# Nanobody side-chain swaps against an SH3 domain-containing protein from Moraxella cuniculi

Target sequence: MKIIKPLILGSVLTLSSGIASQVNAGTGGWCTVVNARTPLNIRIAPGAENPIIGTLKNGSPVTQDYITYYDSKGRTWKYISQPSSSIEGYVRAKYLKCKD

Starting nanobody (the binder and first reference, numbered sequentially): EVQLVESGGGLVQAGGSLRLSCVASGITLSTFALAWYRQPPGNERDWVATIGKRSTHYADSVKGRFTVSRDNAKNTLYLQMNSLEPEDTATYYCWDIFTDIWGQGTLVTVSS

All structures and binding outcomes here are computer predictions, not measurements.

## Mutant 1

T28→R + G52→F + R54→Y was computed to be strongly unfavorable, and no reliable pose emerged. In CDR2, R54 had hydrogen-bonded to the target backbone at Q82, S85 and I87, a set of bonds tyrosine could hardly reproduce. Phenylalanine may also have crowded position 52, beside target E88. T28 in CDR1 had made no lasting contact.

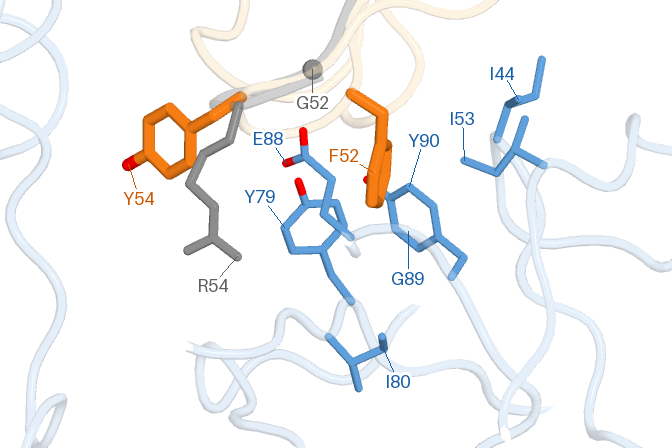
R54→Y and G52→F overlaid on the reference pose near target I44 and E88, with old side chains gray, new ones orange and target residues blue. Here and below, any dashes link polar atoms that lie close in one sampled model; the text follows the consensus of the predictions, so the two can differ.

## Mutant 2

With T31→V + G52→N + I97→D, predicted affinity fell sharply. I97 in CDR3 had rested against target I44, A45 and Y90, a largely nonpolar patch where a carboxylate would be costly to bury. That was a plausible cause, though the mutant gave no dependable pose to inspect. T31 and G52 had contributed little direct contact.

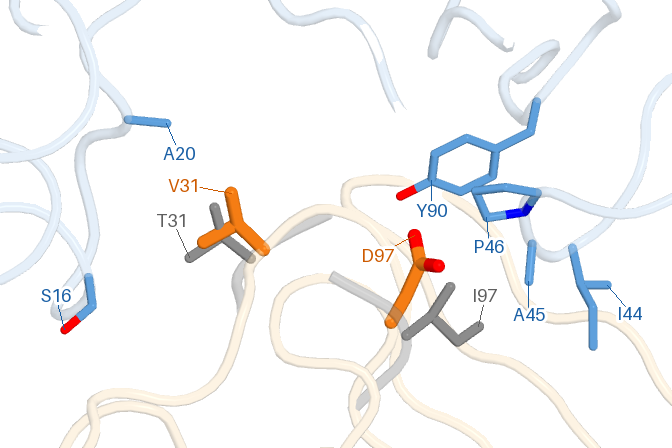
I97→D and T31→V overlaid on the reference pose, with target I44, A45 and Y90.

## Mutant 3

K53→R + S55→A + I97→L was favored by the calculation and became the reference. In a shifted pose, binder R53 kept the lysine's contact with target Y79 and its backbone bond to E88. It added a salt bridge to target D65 and hydrogen bonds to Y69 and Y90, as suits arginine's multiple donors.

A55 gave up serine's side-chain bond to target E88, but binder H57 gained one. L97 lay against target A45, P46 and Y90. No single swap could be credited.

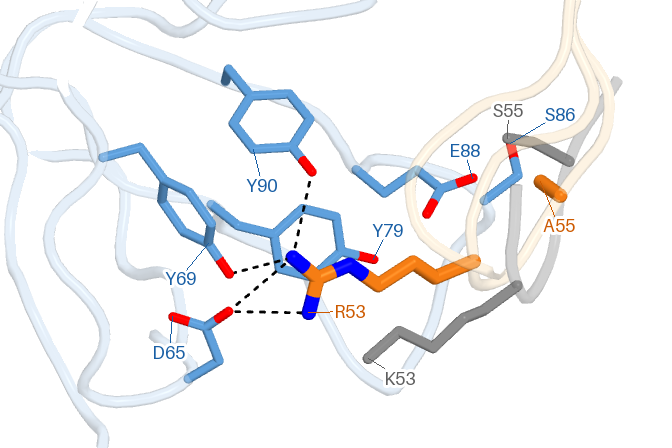
K53→R and S55→A with target D65, Y69, Y79, E88 and Y90.

## Mutant 4

A33→L + A55→S + F98→A was predicted to be highly deleterious, leaving the binder without a trustworthy pose. A33 in CDR1 had only grazed target I44, A55 had leaned on target S86, and F98 in CDR3 had lacked a stable partner. These modest contacts did not explain the result.

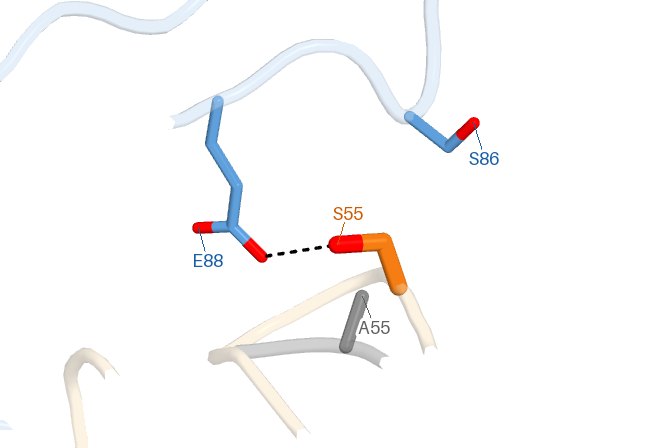
A55→S beside target S86 and E88.

## Mutant 5

The calculation strongly disfavored A33→L + L34→K + H57→Y and found no convincing pose. H57 had touched target I53 and hydrogen-bonded to E88, a bond the longer tyrosine might have missed. L34 had made no persistent contact. Leucine at 33 was shared with mutant 4 and may have fitted this reference poorly, but it had not been tried alone.

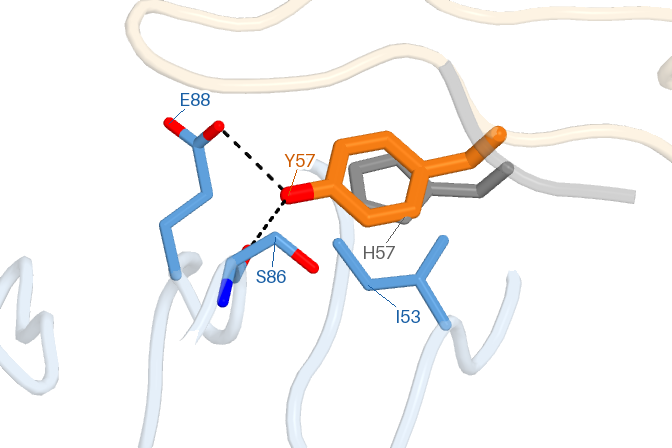
H57→Y with target I53, S86 and E88.

## Mutant 6

Predicted affinity dropped steeply for F32→G + R53→K + R54→S. No pose was reliable, but the swaps had removed both CDR2 arginines. R53 had linked target D65, Y69 and Y90, while R54 had lain along target S81 and E88. Lysine offers fewer hydrogen bonds and serine much less reach. Glycine may also have loosened CDR1, although F32 had only brushed the target.

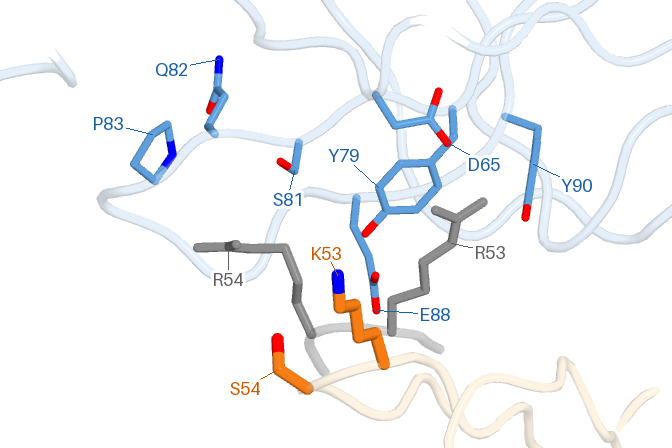
R53→K and R54→S overlaid on the reference pose, with target D65, S81, E88 and Y90.

## Mutant 7

A35→P + G52→V + W95→Y was predicted to be neutral and was not carried forward. As the pose shifted, P35 and V52 both settled onto target I44, with V52 also reaching E88. Meanwhile, Y95 failed to keep tryptophan's contact with target A45, and L97 lost A45 too. The nonpolar gains and losses may have cancelled.

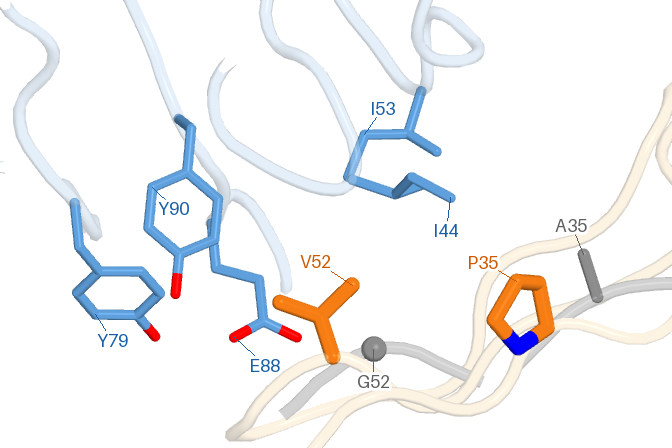
G52→V and A35→P around target I44 and E88.

## Mutant 8

The modelled interface improved with F32→Y + A33→L + L97→P, making this the new reference. Y32 lay against target Y79 and used its added hydroxyl to bond to D65. L33 reached target I44, Y79, E88 and Y90, apparently filling space that alanine had left open. The compact P97 retained only target A45.

The binder repositioned: Y37 regained target I44 and F98 regained Y69, while R53 lost its links to D65 and Y69. Given mutants 4 and 5, leucine at 33 seemed to depend on its surroundings, perhaps on Y32 or P97.

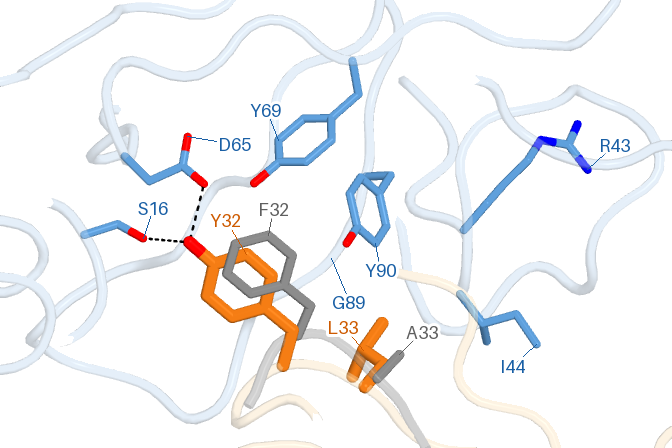
F32→Y and A33→L near target I44, D65 and Y90, with the previous binder overlaid on the new pose.

## Mutant 9

T50→F + W95→N + P97→F was computed to be very unfavorable. F50 in CDR2 added target I53 to its I44 contact and F97 added target P46, but N95 lost A45. In the altered pose, R53 recovered target D65, whereas Y32 lost its bond there and L33 left I44 and Y79. The two new rings may have pushed CDR1 out of place.

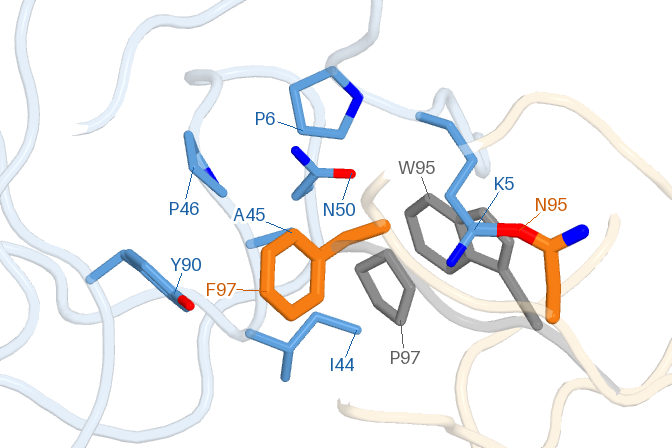
P97→F and W95→N near target I44, A45 and P46.

## Mutant 10

L33→K + A55→R + P97→I made predicted affinity fall heavily, with no credible pose. Lysine put a charge where leucine had nestled among target I44, Y79 and Y90, a likely penalty. R55 added bulk where alanine had skimmed target S86 and E88, and I97 removed the proline's backbone constraint next to target A45.

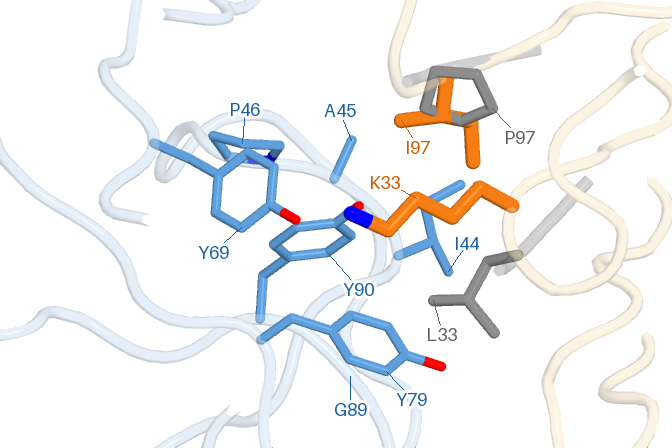
L33→K and P97→I overlaid on the reference pose, with target I44, A45, Y79 and Y90.

## Mutant 11

The modelled interface deteriorated markedly with L33→Y + F98→Y + D100→T. Y33 kept only a glancing touch on target Y90, suggesting that the ring did not fit leucine's niche. Y98 lost target Y69, and position 100 in CDR3 had no steady partner either way. As in mutant 9, the pose moved and R53 regained target D65 while Y32 lost its bond to it.

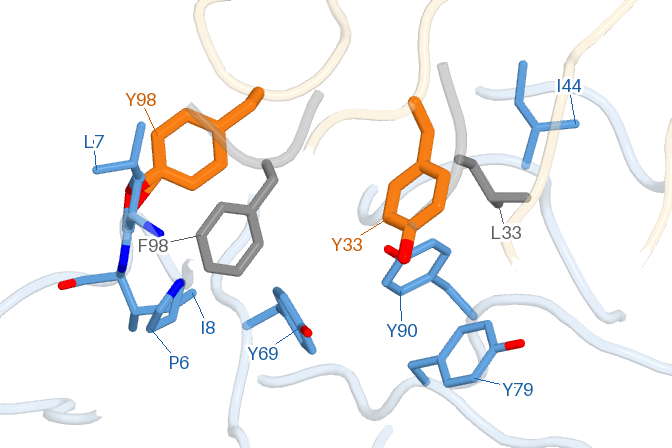
L33→Y and F98→Y with target I44, Y69, Y79 and Y90.

## Mutant 12

A55→S + H57→Y + F98→R left predicted affinity about unchanged, so the reference stood. Despite a pose shift, each new side chain inherited its predecessor's role: S55 skimmed target S86 and E88, Y57 rested on I53, and R98 lay against Y69. Position 98 thus seemed not to require an aromatic ring.

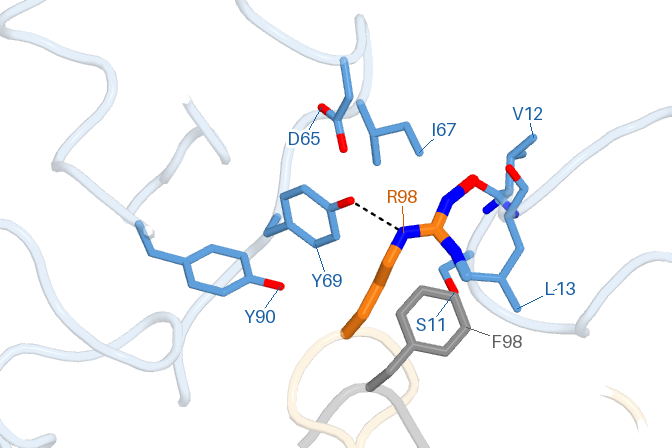
F98→R near target D65, I67 and Y69.

## Mutant 13

T31→R + H57→Y + F98→A was predicted to be beneficial and took over as the reference. R31 in CDR1 found no lasting partner, Y57 kept target I53, and A98 only brushed target Y69 and Y90. Elsewhere, Y32 drew closer to target D65 and R53 to E88, while L33 lost Y79. Trimming position 98 may have let the binder settle, but the contacts offered no clear explanation.

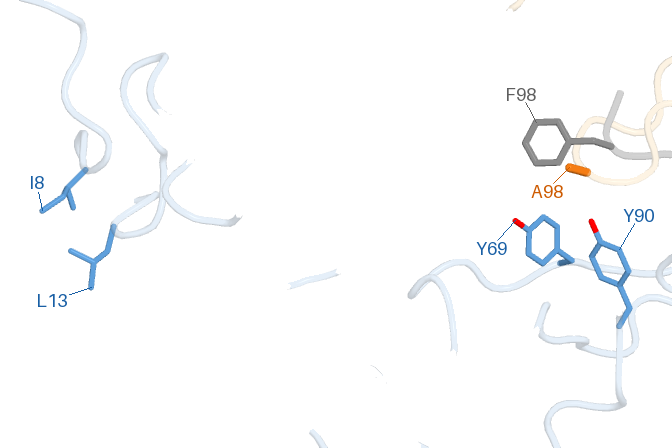
F98→A beside target Y69 and Y90.

## Mutant 14

Predicted affinity rose with L34→K + A55→S, and both swaps were kept. K34, like the leucine, had no stable target contact, and the restored S55 only grazed target S86 and E88. L33 regained target Y79 while R54 lost S86, so the benefit may have been indirect. Both swaps had appeared in strongly disfavored mutants, which suggested that context mattered.

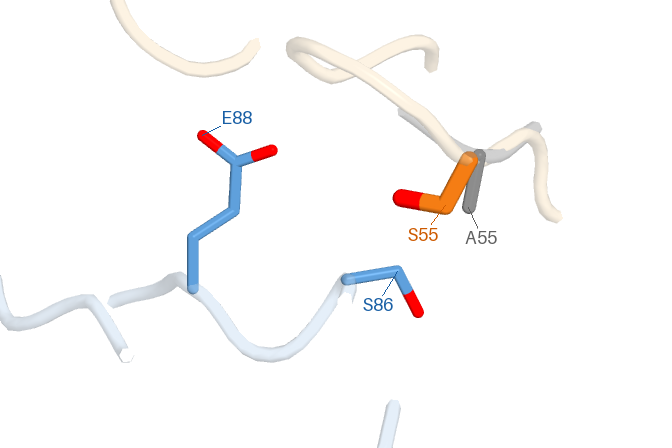
A55→S next to target S86 and E88.

## Mutant 15

Y32→S + R53→Q + S55→E was heavily disfavored by the calculation. The short S32 lost target D65 and Y79. R53 had by then formed a salt bridge with target E88, which the neutral Q53 hardly reached. E55 brought a negative charge to a position that had bordered E88, and may have been repelled. The pose moved, and R54 lost its bond to the target P83 backbone.

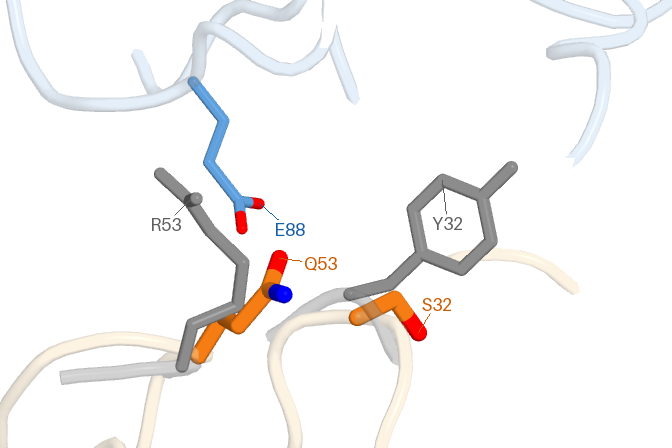
R53→Q and Y32→S with target E88, the previous binder overlaid on the new pose.

## Mutant 16

R31→T + Y32→L + R53→I was computed to be severely unfavorable. L32 still touched target Y79 but could not hydrogen-bond to D65. Isoleucine at binder position 53 kept the backbone bond to target E88 but lost the salt bridge and side-chain packing. Position 31 remained without a partner. R54 and S55 gained bonds to E88, apparently too little to replace the two polar anchors.

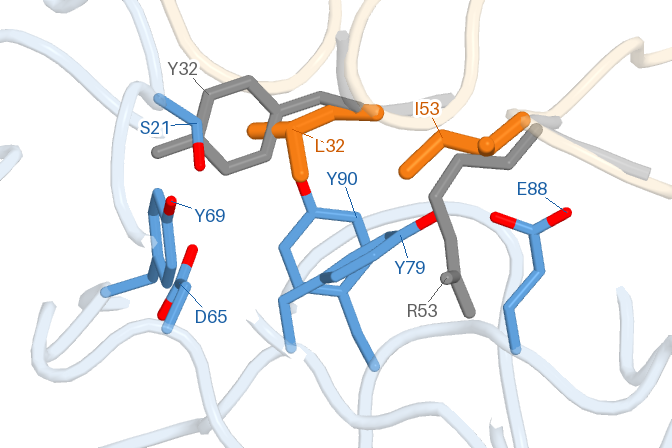
Y32→L and R53→I with target D65, Y79 and E88.

## The resulting design and what the target wants

Mutant 14 was the best overall, with a confidently modelled interface and a predicted affinity far above that of the starting nanobody.

Final sequence: EVQLVESGGGLVQAGGSLRLSCVASGITLSRYLKAWYRQPPGNERDWVATIGRRSTYYADSVKGRFTVSRDNAKNTLYLQMNSLEPEDTATYYCWDPATDIWGQGTLVTVSS

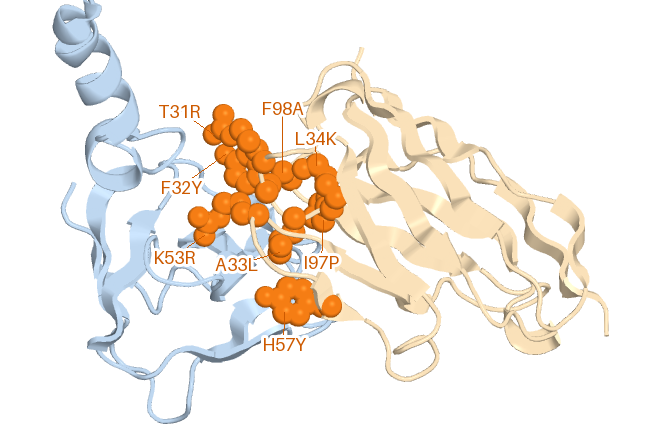
The final complex, with the target pale blue, the binder pale orange and side chains that differ from the start as orange spheres.

The predictions favored polar anchors for the target's acidic residues: tyrosine at binder position 32, bonding to D65 while resting on Y79, and arginine at 53, pairing with E88. They also favored keeping R54, which bonded to the target loop backbone at P83 and S85.

The rest of the modelled interface relied on well-fitted, largely nonpolar contacts. Binder L33 sat among target I44, Y79 and E88, with T50 and the framework residues Y37 and W47 also covering I44. Binder W95 and P97 met target A45, and Y57 lay on target I53. Alanine sufficed at binder position 98, and serine or alanine suited 55.

The calculation disfavored mutants with charge at binder positions 33, 55 or 97, large rings at 33, 52 or both 50 and 97, or replacements for Y32, R53 or R54. Because swaps always came in groups, these preferences remained inferences about combinations.